Q: The target is a LuxR C-terminal-related transcriptional regulator from Sutterella, possibly a single domain: MALKKSPAYGVVTQVDAPQEPLSEREEQVARLVLSGLTNRDIAERLGLSKRTVEFFRANAMRKLGAHNAKELRHRFKLRYP

The starting antibody Fv is: VH: QVQLKQSDAELVKPGASVKISCKASGYTLISNFFHWVKQKPEQGLDWIGYINLYTGVTKYNEKFKDKVTLTADKSSSTASMHLNSLTSEDSAVYFCKRNDLTIDYWGQGTTLTVSS VL: DILMTQSHKFMSTSVGDRVSITCKASQDLDEFVAWYQQKPGRSPKVLIYSITKRATGVPDRFTGSGSGTDFTLTISNVQSEDLTDYFCQQNLNDSLTFGVGTKLELK

Predicted complex (target, then binder):
């Protein structure tokens, strides 16, 4: 763990917890969420249960530090332009 | 729609290095992952690892981590697999593959023959 | 590491028969199991994903079943083009493990 002091980084984003990359399924689910699909629609497209889609969605949000769809879009776009 | 075109067959000597490439066309919005799979004659399929074309993130099957290095070039939509210190055990067909929703895309395979 | 065991490397059958190819995983795979077909000189082709779901264009005679650690690919009304290799595959954690394969041969 690195403790970081950043007085020189005015508008720079704070250092978050170590960034864990999205898995393949997490990236797929995130893209479909941002395309406006419901968990049910995503489950149909990926051939997975809705419960499984909810699991990947929650993991993607956790890894990106997003607490809602708006934050998810912002944070996803930063890493996956 | 998505097509994966792999580089041509290679005949190389033991101890050499080789690069096998996989070029994607018809890019999809869903997955940027290129998986690599090894198949020796009359044998099963060994997963080597993946690379994300966009982020460069890799994951390797432990069995191959000292043999293989995966790279990607997003400008050409090409993933490459580098094999070092070749031996006859590396003689195989190597496939790249991608997923798009429920559809599985495979390259045509690249035959590598390591022969003295 | 997750192991996928196909206990029969070879199985004999006749055209028109029903055959079941089995696969056992070293751990519970939830729904993260697929079945692949591979013809000589060709790339593998997915037949079944998520245990039971047929991939696009796969005939109804191919069905997948199972749960936990035990999975089955069943081919009803076997056709001559079905006499080839079949692999189960796990994809639980983005690593892929294939079974060693089962070759379906003419009796």
């Amino acid at each position: 763990m690195a403790l970081k002091k950043s007085p020189a980084y005015g508008v720079v984003t704070q250092v978050d917890a170590p960034q864990e990359p999205l898995s393949e399924r997490e990236e797929q689910v995130a893209r479909l969420v941002l395309s406006g699909l419901t968990n049910r629609d995503i489950a149909e497209r990926l051939g997975l249960s809705k419960r499984t889609v909810e699991f990947f969605r929650a993991n993607a949000m956790r890894k990106l530090g997003a607490h809602n769809a708006k934050e998810l879009r912002h944070r996803f776009k930063l890493r996956y332009p | 729609q998505v097509q994966l075109k792999q580089s041509d067959a290679e005949l190389v000597k033991p101890g050499a290095s080789v690069k096998i490439s996989c070029k994607a066309s018809g890019y999809t919005l869903i997955s940027n992952f290129f998986h690599w799979v090894k198949q020796k004659p009359e044998q099963g399929l060994d997963w080597i690892g993946y690379i994300n074309l966009y982020t460069g993130v890799t994951k390797y099957n432990e069995k191959f981590k000292d043999k293989v290095t995966l790279t990607a070039d997003k400008s050409s939509s090409t993933a490459s697999m580098h094999l070092n210190s070749l031996t006859s055990e590396d003689s195989a067909v190597y496939f790249c593959k991608r997923n798009d929703l429920t559809i599985d895309y495979w390259g045509q395979g690249t035959t590598l023959t390591v022969s003295s | 590491d997750i192991l996928m065991t196909q206990s029969h490397k070879f199985m004999s059958t006749s055209v028109g028969d029903r055959v079941s190819i089995t696969c056992k995983a070293s751990q519970d795979l939830d729904e993260f199991v697929a079945w692949y077909q591979q013809k000589p000189g060709r790339s593998p082709k997915v037949l079944i994903y998520s245990i039971t779901k047929r991939a696009t264009g796969v005939p109804d005679r191919f069905t997948g079943s199972g749960s936990g650690t035990d999975f089955t690919l069943t081919i009803s009304n076997v056709q001559s083009e079905d006499l080839t290799d079949y692999f189960c595959q796990q994809n639980l954690n983005d690593s892929l493990t294939f079974g060693v394969g089962t070759k379906l041969e003419l009796k």

How does it sit?

A: Structures and binding effects here are inferred by computation, not observed. HC and LC mark the antibody's heavy and light chains, each numbered sequentially; unprefixed residues are the target's. The first two HC loops cover helical E24, E27 and Q28 and reach P21, Y80 and P81. The third meets E24, R45 and L46, while LC lies mainly along G47 to F56.

Q: What does the first step, HC N52H + HC L101I + LC K53R, do?

A: Beforehand, HC N52 hydrogen-bonds to E27, HC L101 rests against R45, and LC K53 against G47. Predicted binding is stronger, making this the working design. Histidine keeps the bond and adds Y80, isoleucine adds L46, and arginine stays on G47. Broader packing may help, though no mutation can take sole credit.

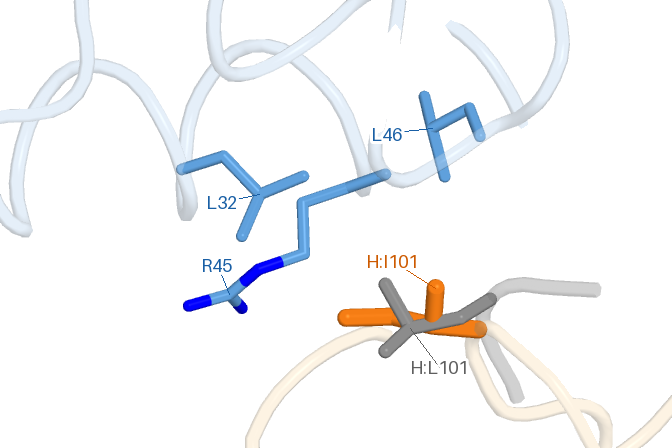
HC L101I, old side chain gray and new orange, with target L32, R45 and L46 in blue. Only one of the repeated predictions is pictured each time, with dashes for its possible hydrogen bonds; the text counts only contacts that most of the models share.

Q: And HC L29M + LC S50Y?

A: HC L29 grazes R31, and LC S50 bonds to the G47 backbone. The predicted effect is strongly negative. Methionine remains peripheral, while tyrosine bonds to R25 and presses on L46, G47 and L48. The pose shifts, perhaps to accommodate the ring.

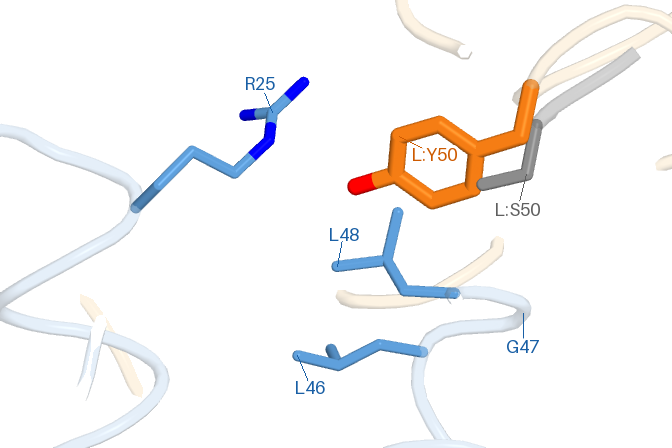
LC S50Y beside R25, L46, G47 and L48.

Q: What about HC F33M + HC T55A + LC D94E?

A: HC F33 and LC D94 both contact S23 and E24, the aspartate also bonding to the E24 backbone. HC T55 meets Y80. Predicted binding is much weaker. Methionine keeps only E24, glutamate only S23, and alanine scarcely reaches Y80. Any of these losses could matter.

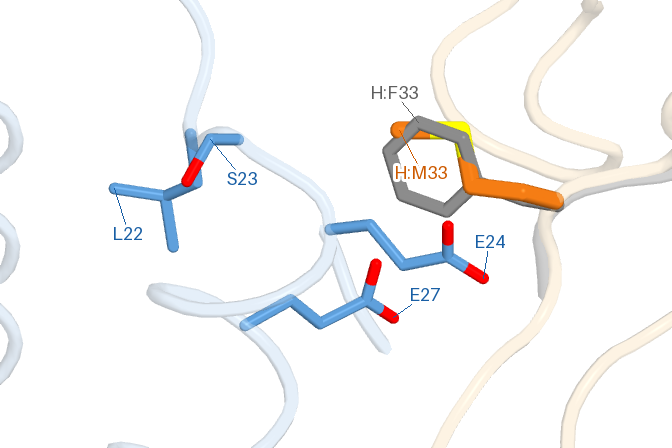
HC F33M with L22, S23, E24 and E27.

Q: HC S31T alone?

A: The serine touches and hydrogen-bonds to E24. The predicted effect is positive, and the mutation is kept. Threonine preserves the bond while also contacting E27 and Q28. Its extra methyl probably fills space against the helix, outweighing contacts lost elsewhere.

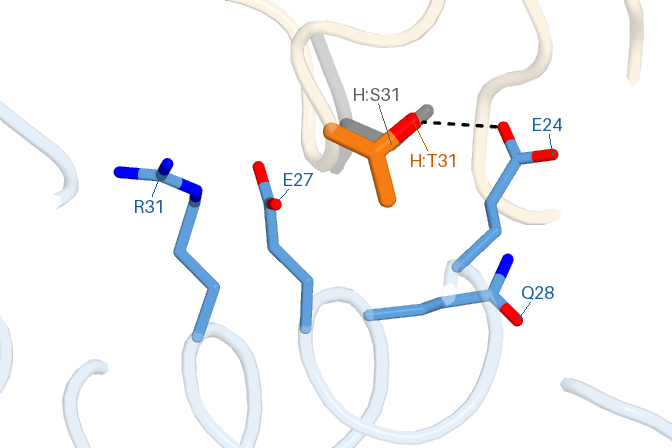
HC S31T near E24, E27, Q28 and R31.

Q: How does HC T31S + HC H52N + LC E31M fare?

A: HC T31 contacts E24, E27 and Q28, and HC H52 spans E27 and Y80. LC E31 touches L48 and bonds to the S49 backbone. Predicted binding is far weaker. The reversions keep their hydrogen bonds but shed packing, and methionine loses the S49 bond, so the cost may be shared.

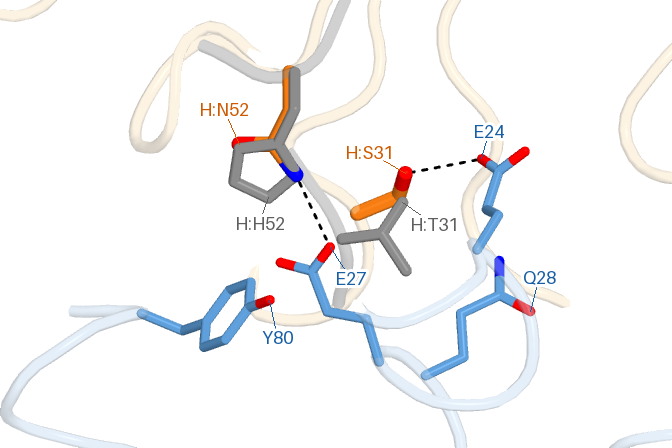
HC T31S + HC H52N with E24, E27, Q28 and Y80.

Q: And HC D100S + HC T102A?

A: HC D100 only brushes Q28, and HC T102 brushes R45. The predicted effect is negative. Serine stays marginal, alanine has no lasting contact, the pose moves, and HC I30 loses its backbone bond to R31. The original residues may support the loop's shape.

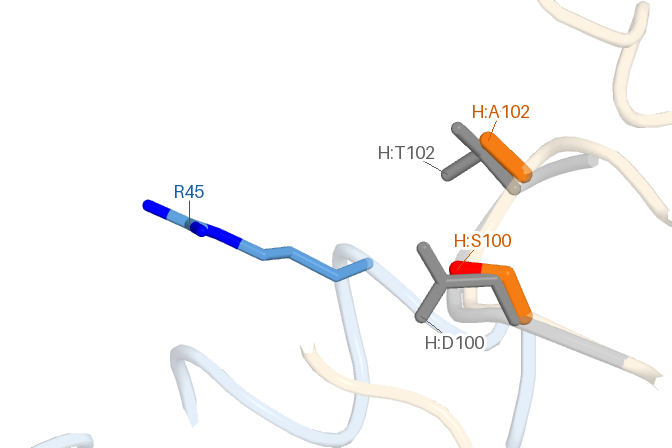
HC D100S + HC T102A near R45.

Q: What happens with HC I30H + HC F33L + HC V57L?

A: HC I30 lies against Q28, R31 and L32, HC F33 against S23, E24 and E27, and HC V57 against P21. Predicted binding is much weaker. Histidine loses Q28, HC L33 retains only E24, and HC L57 still meets P21. Thinner coverage of the helix is a plausible cause.

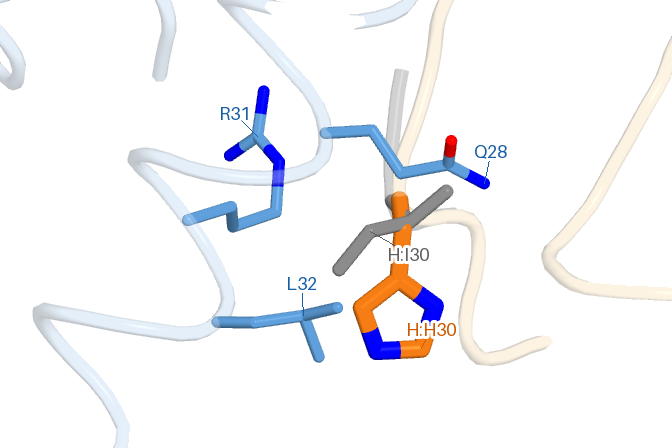
HC I30H beside Q28, R31 and L32.

Q: HC I30P + HC I101G?

A: HC I30 has those same partners, and HC I101 touches L32 and R45. This step has a negative predicted effect. Proline keeps the backbone bond to R31 but packs only against Q28, while glycine hardly reaches the target. New hydrogen bonds elsewhere apparently cannot replace the lost nonpolar contact.

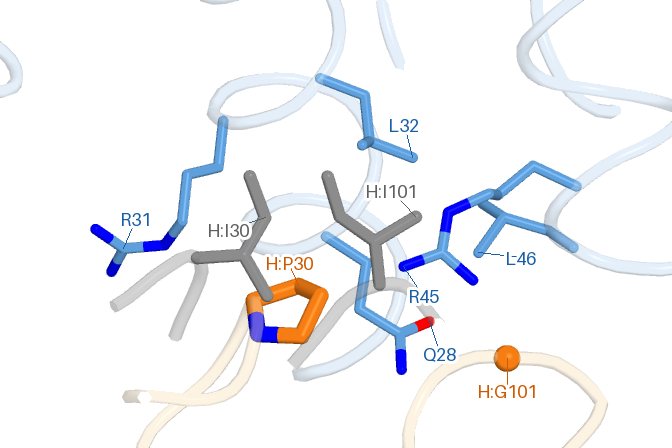
HC I30P + HC I101G with Q28, R31, L32, R45 and L46.

Q: What does LC N91E do alone?

A: The asparagine hydrogen-bonds to R25. Predicted binding is weaker, although glutamate forms a salt bridge with R25 and LC E31 gains bonds to S49 and T52. The contacts do not explain this result.

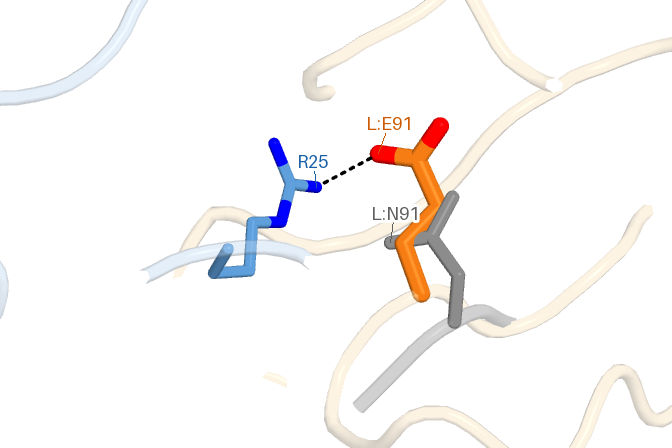
LC N91E next to R25.

Q: And HC T31H + HC F33Q?

A: HC T31 bonds to E24, and together the pair covers S23, E24, E27 and Q28. The predicted effect is sharply negative. Histidine makes only glancing contact, glutamine keeps just E24, and HC H35 loses its E24 bond too. The close fit around that glutamate seems to unravel.

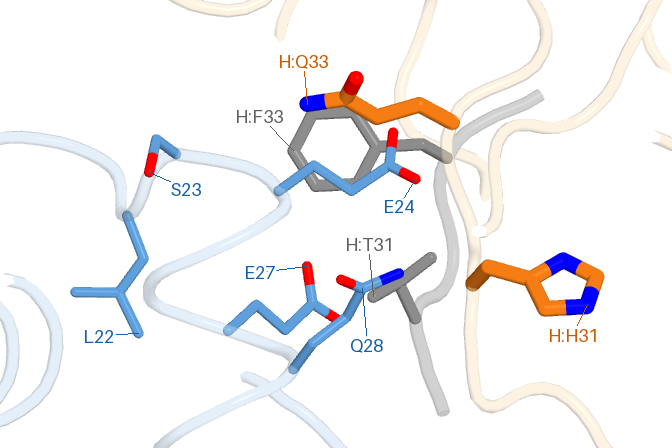
HC T31H + HC F33Q with L22, S23, E24, E27 and Q28.

Q: HC F33I by itself?

A: The ring spans S23, E24 and E27. With isoleucine, predicted binding is far weaker. It reaches only E24, and neighboring HC N32 loses its backbone bond to E27. This single mutation suggests that hydrophobicity is insufficient here and the broad, flat ring matters.

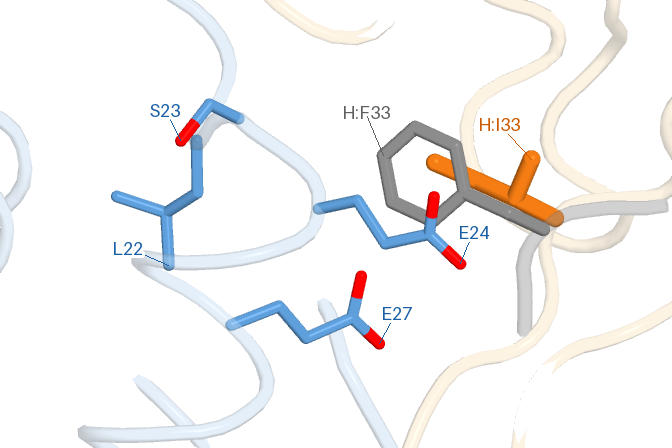
HC F33I beside L22, S23, E24 and E27.

Q: What about HC T31F + HC V57I + LC S50N?

A: HC T31 sits on E24, E27 and Q28, and HC V57 on P21. LC S50 touches G47 and bonds to the L46 backbone. The predicted effect is strongly negative. Phenylalanine loses the E24 bond and most contact, whereas isoleucine keeps P21 and asparagine bonds to the L46 and G47 backbones. Bulk at HC 31 is a suspect, though not isolated.

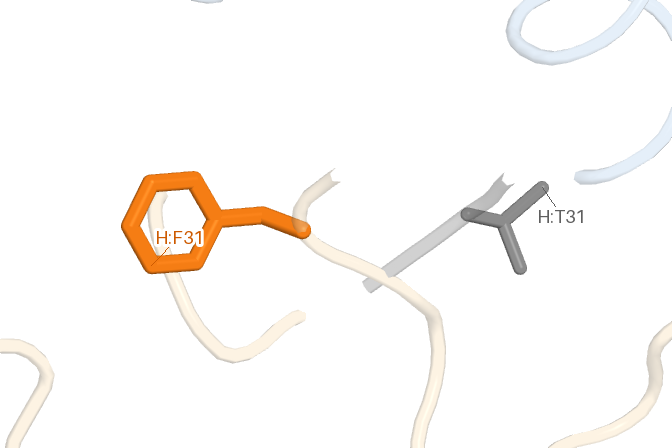
HC T31F, with the old binder laid onto the new pose and no target residue near enough to draw.

Q: And HC H52N + HC I101L + LC R53N?

A: HC H52 contacts E27 and Y80, and HC I101 contacts L32 and R45. LC R53 touches G47 and holds E44 through a salt bridge and a backbone bond. Predicted binding is much weaker. HC N52 loses Y80, leucine keeps both partners, and LC N53 bonds only to the G47 backbone. Losing Y80 and E44 may account for it.

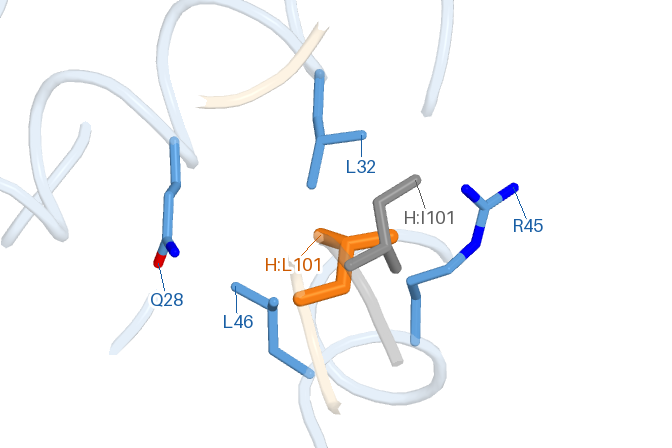
HC I101L among Q28, L32, R45 and L46.

Q: How does HC I30T + LC N91E fare?

A: HC I30 packs against Q28, R31 and L32, and LC N91 bonds to R25. The predicted effect is positive, and both join the working design. Threonine keeps Q28, L32 and the backbone bond to R31, glutamate forms its salt bridge, and HC H52 gains packing against E27. Since LC N91E alone is unfavorable, threonine appears to make the difference, perhaps by letting the interface settle. Its effect without the glutamate is unknown.

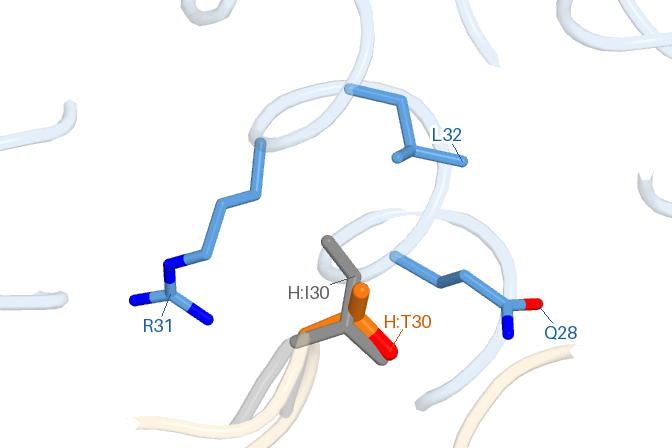
HC I30T with Q28, R31 and L32.

Q: And LC E31Q + LC F32Y + LC Y49L?

A: LC E31 touches L48 and bonds to T52 and the S49 backbone. LC F32 meets R25, L48 and F56, while LC Y49 touches L46 and bonds to the R45 backbone. Predicted binding is weaker. Glutamine keeps only L48, tyrosine loses L48, and leucine has no stable contact, which together probably loosens the LC side.

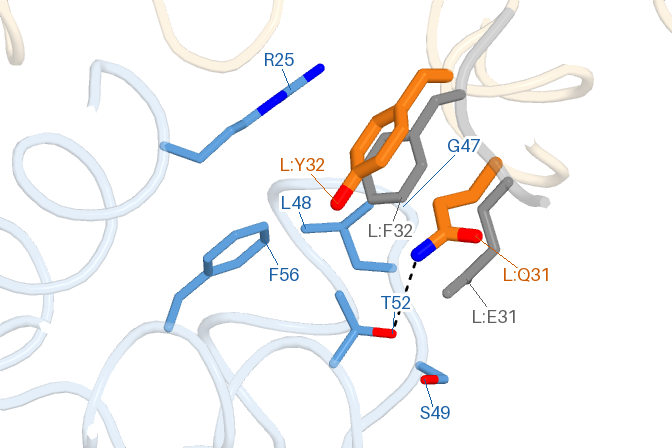
LC F32Y + LC E31Q near R25, G47, L48, S49, T52 and F56.

Q: Which design comes out best?

A: The one carrying HC I30T + HC S31T + HC N52H + HC L101I + LC K53R + LC N91E, with a confidently modelled interface and much stronger predicted binding than the start: VH: QVQLKQSDAELVKPGASVKISCKASGYTLTTNFFHWVKQKPEQGLDWIGYIHLYTGVTKYNEKFKDKVTLTADKSSSTASMHLNSLTSEDSAVYFCKRNDITIDYWGQGTTLTVSS VL: DILMTQSHKFMSTSVGDRVSITCKASQDLDEFVAWYQQKPGRSPKVLIYSITRRATGVPDRFTGSGSGTDFTLTISNVQSEDLTDYFCQQELNDSLTFGVGTKLELK

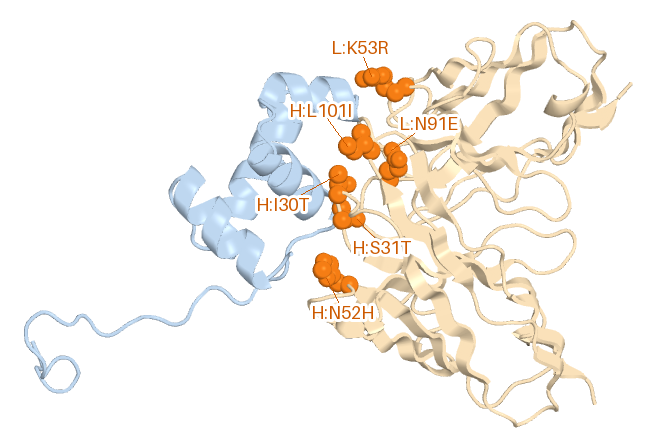
The whole final complex, target pale blue and binder pale orange, with side chains that differ from the start as orange spheres.

Q: What does this target want from a binder?

A: The predictions favor close packing and hydrogen bonds around E24, E27 and Q28. The clearest preferences are small, hydroxyl-bearing threonine at HC 31 and a phenylalanine ring at HC 33, with HC H35 and HC N99 also bonding to E24.

Combined mutations give less direct support for histidine at HC 52 spanning E27 and Y80, an aliphatic side chain at HC 101 against R45, and arginine at LC 53 near E44. They also favor keeping LC E31, LC F32, LC Y49 and small LC S50 along R45 to F56. LC E91 is favored only alongside HC T30, so a salt bridge alone is no guarantee.

The predictions argue against bulk at HC 31 or LC 50, removing the HC 33 ring, and trimming HC 100 to 102, even where direct contact is slight.